User: Which surface of the target does this binder cover? The target is a gammaproteobacterial bifunctional (p)ppGpp synthetase/hydrolase, possibly just one domain, and the binder has 73 residues.

Target: MTQLVQAAMRLTEPPRPPLRPARPAATRRRASPVEIEGVGDLPTTLARCCAPLRPQPIDGYLTLGRGVTVHRSDCAGFQRMSALKPDRVLKVEWSSAESGALAVELAVSAYDRRGLLRDLTDVLAVERLSIDAASSRTDHDVGIAYFDLSVAVDDLEQLARVLRRLAGVPNVIEARRRR

Starting binder: DDLEFEVGADAIPVLLLFHEYGSDPELWRDPEVRRAFRADFERYLATVEDPARAERARRAYREILARVDRALA

Predicted structure:
Amino acid sequence: MTQLVQAAMRLTEPPRPPLRPARPAATRRRASPVEIEGVGDLPTTLARCCAPLRPQPIDGYLTLGRGVTVHRSDCAGFQRMSALKPDRVLKVEWSSAESGALAVELAVSAYDRRGLLRDLTDVLAVERLSIDAASSRTDHDVGIAYFDLSVAVDDLEQLARVLRRLAGVPNVIEARRRR
Amino acid sequence: DDLEFEVGADAIPVLLLFHEYGSDPELWRDPEVRRAFRADFERYLATVEDPARAERARRAYREILARVDRALA
């Protein structure tokens, strides 16, 4: 069996458990990673503009639909909105109950080569991360490949380790969080 | 102009096999590249026990080749 087919077979093996246990899908509803001081049970959504990760400082902003959008406290958009409507600002904190990994998108650019995608996915496997989706594009005029990888990370420290390891893969120009 | 793919988790192994030959559409004019990719895919597919996962892999294989063919048209 060739090494390439063996690499593809490894991608179909059951994922190893995450460093933090994932919540079972059959629980009553997905636990919020964020708790709202004083109100308890409003729906929360992590803001796409600043994409907060544990344990970054966070604040909530009450939307017209009775939901709370959670921003990094240093988010410029949040700071503008909070200045205009300070009565919509809610104090929130990361839940002490582990709520599982949070979805991030990683963007990798590299000079294209055989085995490049395999090496990128091996980095994620070492960190025991599952890849939920992938996209690829290659600019053949300059020989640069672009990969977007959707993964779930536990916190900022794990994200930082992953990005550092991806940047260390031969031919990689840049590895960064896209959102 | 550029060849682009977006795949879910079950299709990532097929995308990996494709990228081992290269993503430049012109490489895929060579029938030896196409035969080698098919052979690798068939060997991979033989390891997939779940029929639903096997069918998703076949769809990804077909879609990858269809995008290559459109890029060469």

Advisor: It covers an exposed strand edge, target Asp132 to Asp139, and the neighboring helix bearing Leu117 and Arg118. The binder's first strand pairs with that edge, while its first helix lies across both and also meets the target's N-terminal residues. All structures and binding effects here are computed predictions, not measurements.

User: The first round makes E6T and P13E. Binder Glu6 rests against target Ser135, and binder Pro13 against target Ala8, Leu11 and Thr12. Is affinity likely to rise or fall?

Advisor: It is predicted to rise sharply, so both substitutions carry forward. The pose shifts, Thr6 hydrogen-bonds to Ser135, and Glu13 forms a salt bridge with target Arg118. Threonine suits strands and glutamate complements arginine, so either could be responsible.

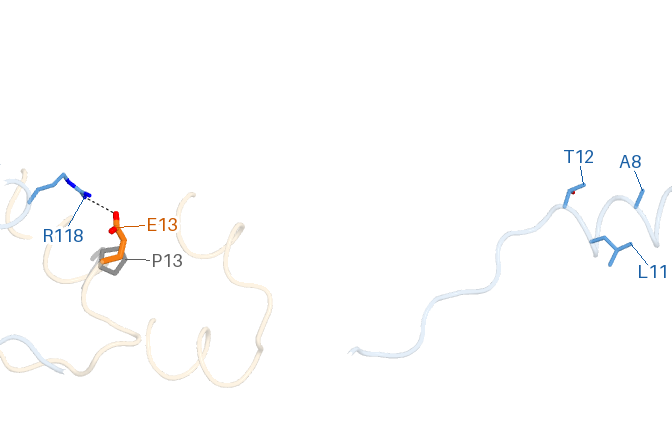
P13E with target Ala8, Leu11, Thr12 and Arg118, showing the old side chain in gray, the new in orange and target residues in blue. Each close-up shows one of several predicted models, with close polar atoms joined by dashes; the text follows the consensus of the predictions, so the two can differ.

User: Next come E4D, F5W and I12E. Binder Glu4 touches target Arg137, Phe5 pairs its backbone with target Ser136, and Ile12 sits on target Ile131. Is this a downgrade from the best design so far?

Advisor: Yes, a large predicted downgrade, with no reliable pose. Placing a charge against nonpolar Ile131 is one plausible cause.

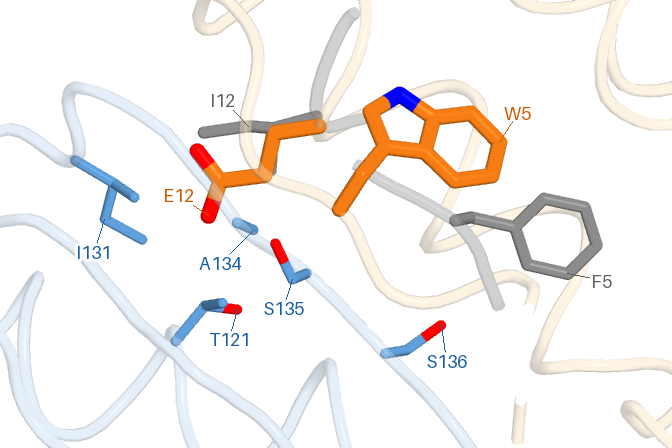
I12E and F5W overlaid on the earlier pose, near target Ile131, Ala134 and Ser136.

User: Do T6R, V7M and S23A enhance affinity? Binder Thr6 hydrogen-bonds to target Ser135, Val7 pairs with target Ala134, and Ser23 bonds to target Thr138 and, through its backbone, His140.

Advisor: No, predicted affinity is diminished. The backbone bonds survive, but Arg6 and Ala23 merely rest against Ser135 and Thr138. Losing two hydroxyl hydrogen bonds probably outweighs the contacts gained elsewhere.

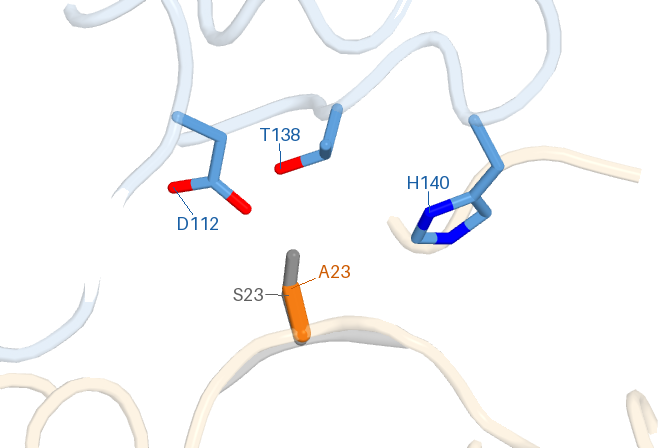
S23A with target Asp112, Thr138 and His140.

User: Binder Glu13 bridges to target Arg118, and Leu16 lies against target Leu117 and Arg118. True or false: E13S with L16P strengthens binding.

Advisor: False; modeled binding is far weaker, and no convincing complex emerges. Serine cannot form the salt bridge, and proline, lacking a backbone NH, probably disrupts the helix.

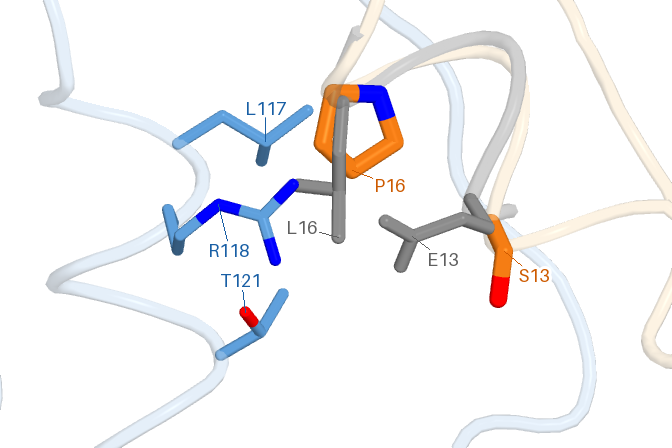
L16P and E13S overlaid on the earlier pose, with target Leu117, Arg118 and Thr121.

User: Where do E4H, V7F and E20R land relative to the best design so far? Binder Glu4 touches target Arg137, Val7 pairs with target Ala134, and Glu20 bridges to target Arg118.

Advisor: Far below it in the predictions, without a dependable pose. Two acids beside target arginines disappear, and Arg20 may repel Arg118.

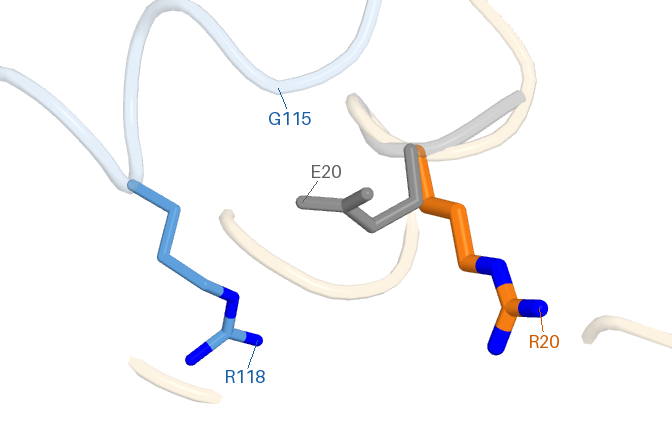
E20R overlaid on the earlier pose, with target Gly115 and Arg118.

User: Does a variant with I12Y, L16M and D24S lose affinity? Binder Ile12 contacts target Ile131, Leu16 contacts target Leu117 and Arg118, and Asp24 grazes target His140.

Advisor: Yes, a heavy loss is predicted, and the binder's placement becomes uncertain. Tyrosine may be too bulky beside Ile131, though its effect cannot be separated from the others.

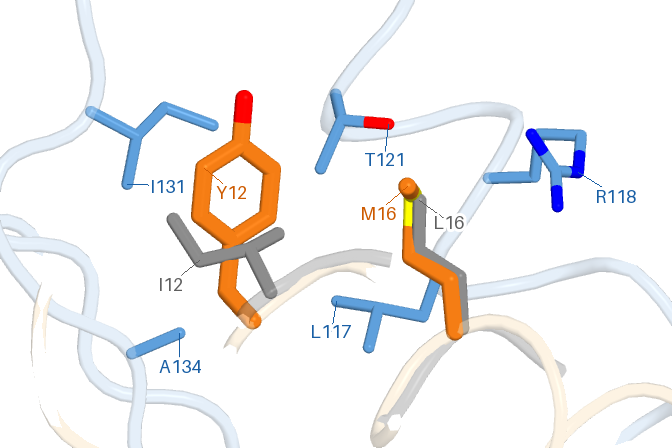
L16M and I12Y overlaid on the earlier pose, with target Leu117, Arg118 and Ile131.

User: Binder Asp2 bridges to target Arg137, touches Thr138 and sits near the like-charged Asp139. Binder Ser23 bonds to target Thr138 and His140. Are D2Y and S23N likely to gain or lose affinity?

Advisor: They are expected to lose it. Tyr2 lies against target Gln3, Thr138 and His140, while Asn23 hydrogen-bonds to Gln3 and Thr138. These contacts apparently fail to repay the lost salt bridge, the lost bond from binder Thr6, and binder His19's reduced packing.

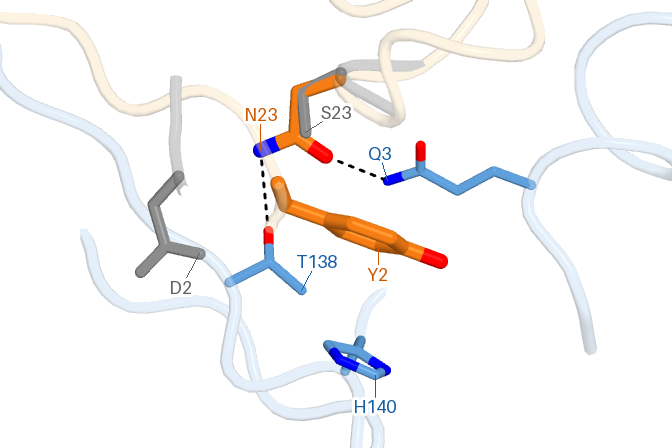
D2Y and S23N with target Gln3, Thr138 and His140.

User: Should D2N, E13W and L16D count as a downgrade? Binder Asp2 bridges to target Arg137, Glu13 bridges to target Arg118, and Leu16 covers target Leu117 and Arg118.

Advisor: Yes, a predicted downgrade. Asn2 only brushes the target, Trp13 finds no stable partner, and Asp16 puts a charge against Leu117. Binder Glu20 also loses its bridge to Arg118, so weaker charge pairing is a likely contributor.

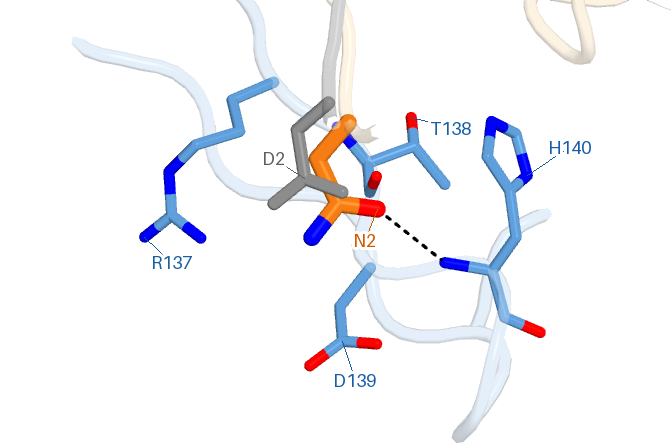
D2N with target Arg137, Thr138, Asp139 and His140.

User: Binder Phe5 pairs with target Ser136, and binder Leu15 rests on target Leu117. Do F5L and L15E enhance affinity?

Advisor: No, computed affinity is greatly diminished, with no trustworthy pose. Burying glutamate against leucine would cost it its water without supplying a charged partner.

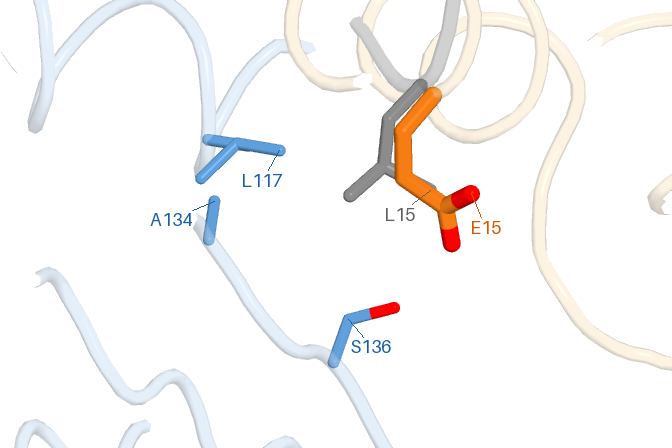
L15E overlaid on the earlier pose, with target Leu117, Ala134 and Ser136.

User: F5Y and L15Q alter those same positions, and H19T replaces a binder histidine that touches target Leu117 and Phe147 and hydrogen-bonds to Ser136. True or false: binding strengthens.

Advisor: False; predicted binding gets much weaker, and the pose is unresolved. Glutamine is a polar partner for Leu117, and threonine is probably too short to replace histidine's contacts.

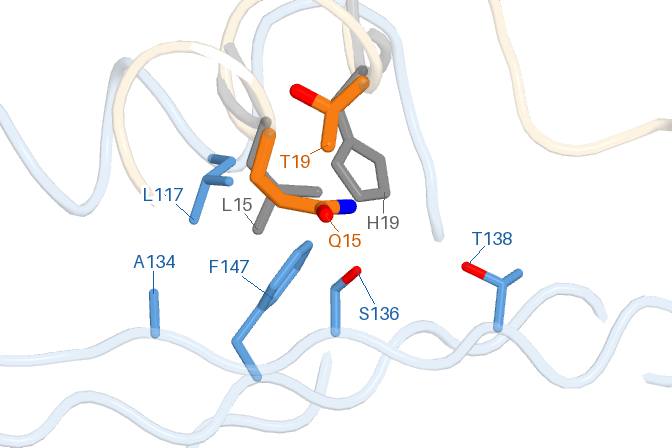
H19T and L15Q overlaid on the earlier pose, with target Leu117, Ser136 and Phe147.

User: Where do V7W and E20S land? Binder Val7 pairs with target Ala134, and Glu20 bridges to target Arg118.

Advisor: Far below the best design so far, with no credible complex predicted. Tryptophan may crowd the strand pairing, while serine gives up the charge facing Arg118.

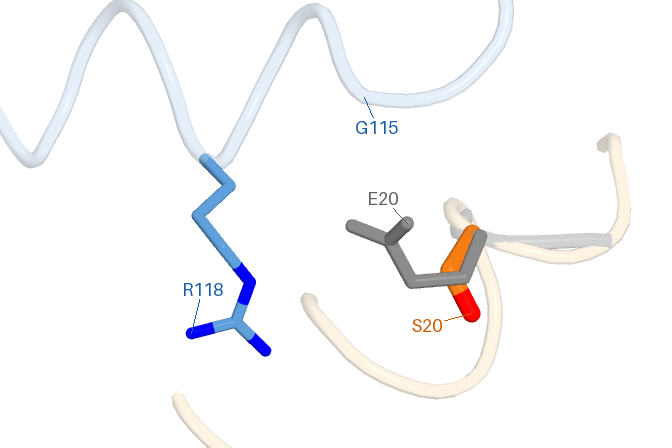
E20S overlaid on the earlier pose, with target Gly115 and Arg118.

User: Do F5L, V7A and L16W lose affinity? Binder Phe5 and Val7 pair with target Ser136 and Ala134, while Leu16 meets target Leu117 and Arg118.

Advisor: Yes, the predicted loss is large. Both backbone bonds persist, and Trp16 adds target Leu19 and Thr121, hydrogen-bonding to the latter. However, binder Glu13 loses Arg118 and binder His19 loses target Phe147. The large ring may displace its neighbors, or the smaller strand residues may support the fold less well.

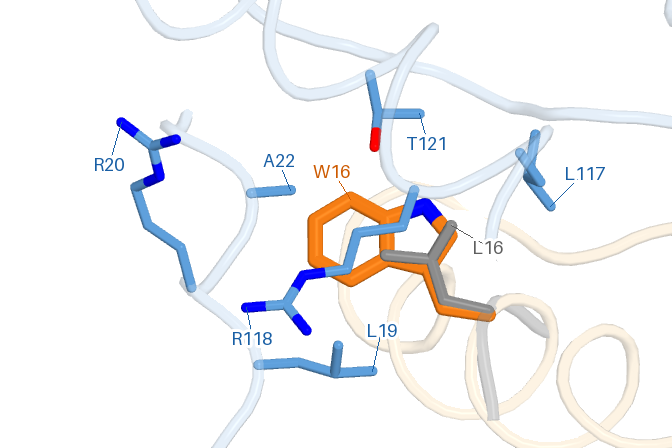
L16W with target Leu19, Leu117, Arg118 and Thr121.

User: Now L16I, L27T and E32A. Binder Leu16 meets target Leu117 and Arg118, while Leu27 and Glu32 have no lasting target contact. Is a gain or a loss likely?

Advisor: A gain is predicted, and all three carry forward. Ile16 keeps both contacts and adds target Thr121, while Thr27 and Ala32 stay off the interface. Isoleucine's compact, branched shape may fit the target helix better, though the other two could act through the fold.

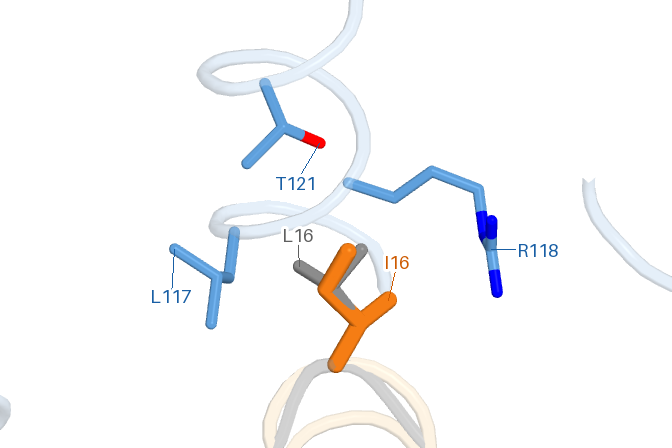
L16I with target Leu117, Arg118 and Thr121.

User: Are V7M, E13D and E20Y a downgrade from this new best design so far? Binder Val7 pairs with target Ala134, Glu13 bridges to target Arg118, and Glu20 now makes a backbone bond with target Arg114.

Advisor: Yes, a steep one in the predictions. Met7 keeps the pairing, but Asp13 has no consistent contact and Tyr20 only skims target Arg114 and Gly115. Aspartate retains the charge yet seems too short to reach Arg118.

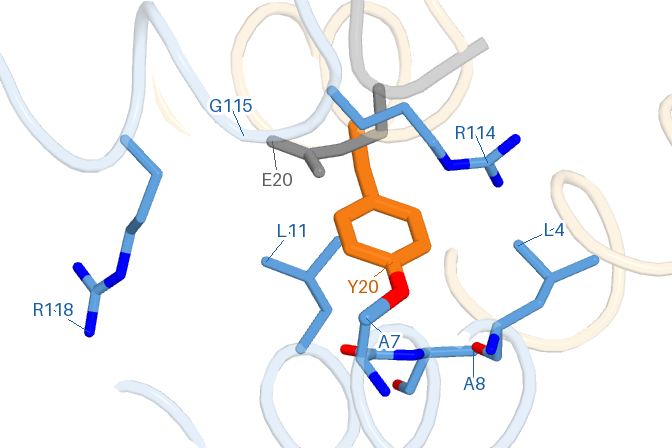
E20Y with target Arg114, Gly115 and Arg118.

User: Do I12S, E13W and L15F enhance affinity? Binder Ile12 covers target Ile131, Ala133 and Ala134, Glu13 bridges to target Arg118, and Leu15 touches target Leu117.

Advisor: No, predicted affinity drops greatly, and no pose is well supported. Serine would leave a nonpolar patch poorly covered, tryptophan removes the salt bridge, and phenylalanine may crowd Leu117.

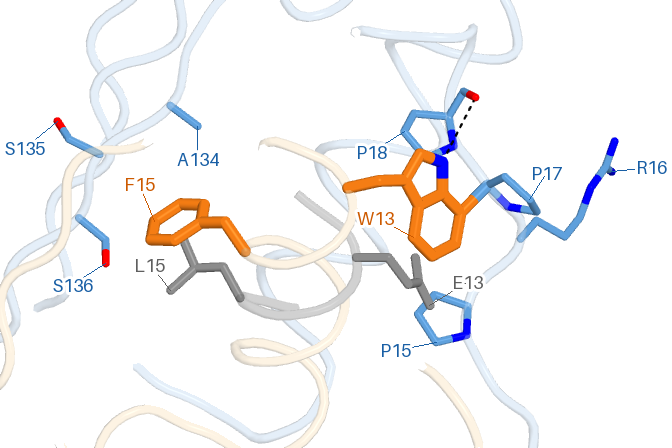
E13W and L15F with target Pro15 to Pro18 and Ala134 to Ser136.

User: Binder Leu3 lightly touches target Ser136 to Thr138, and binder Gly8 grazes target Asp132 and Ala133. True or false: L3T with G8Y strengthens binding.

Advisor: False; modeled binding is far weaker. Thr3 remains peripheral, Tyr8 rests on Ala133, and binder Ser23 loses its backbone bond to target His140. These small contact changes do not explain so large a drop.

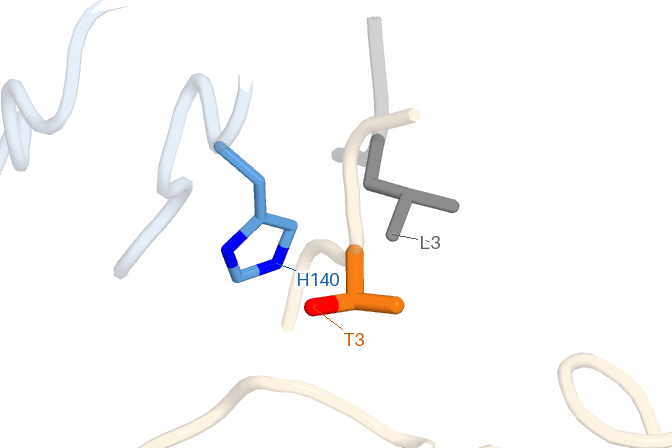
L3T with target His140.

User: Where do L15Y and L17Q land? Binder Leu15 sits on target Leu117, and Leu17 just brushes target Arg118.

Advisor: Far below the best design so far, by prediction. Gln17 remains marginal, while Tyr15 keeps Leu117, adds target Ala134 and hydrogen-bonds to target Ser136. Meanwhile, binder Thr6 loses its bond to target Ser135 and binder Ala9 its packing on target Asp132, suggesting that the ring disturbs the strand pairing.

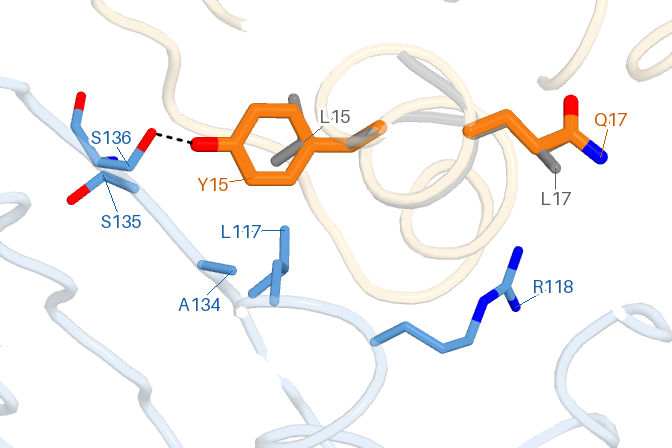
L15Y and L17Q with target Leu117, Arg118, Ala134 and Ser136.

User: Which design is best overall?

Advisor: The one combining E6T, P13E, L16I, L27T and E32A. It is predicted to bind far better than the start, with a confidently modeled interface.

Final binder: DDLEFTVGADAIEVLILFHEYGSDPETWRDPAVRRAFRADFERYLATVEDPARAERARRAYREILARVDRALA

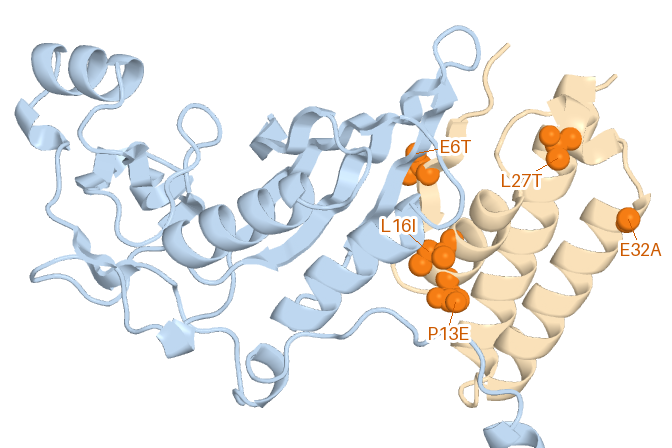
The final complex, with the target pale blue, the binder pale orange and side chains that differ from the start as orange spheres.

User: What does this target want from a binder?

Advisor: The predictions favor a strand whose backbone at binder positions 5 and 7, continuing into the loop at 9, pairs with target Ser136, Ala134 and Asp132. Phe5 and Val7 are best kept, with Thr6 offering a hydroxyl to target Ser135.

On the binder helix, they favor medium-sized aliphatic side chains: Ile12 on target Ile131, Leu15 on target Leu117, and Ile16 across target Leu117, Arg118 and Thr121. Binder His19 supplies both packing on target Phe147 and a hydrogen bond to target Ser136.

Around this core, they favor binder Glu13 reaching target Arg118, Glu20 beside target Arg114, acids at binder positions 2 and 4 near target Arg137, and binder Ser23 bonding to target Thr138.

They disfavor charged, polar or bulky aromatic residues at binder positions 12, 15 and 16, proline at 16, and shortening or removing the acid at 13, even when new contacts appear. Because every round changes several residues, these individual preferences remain inferences.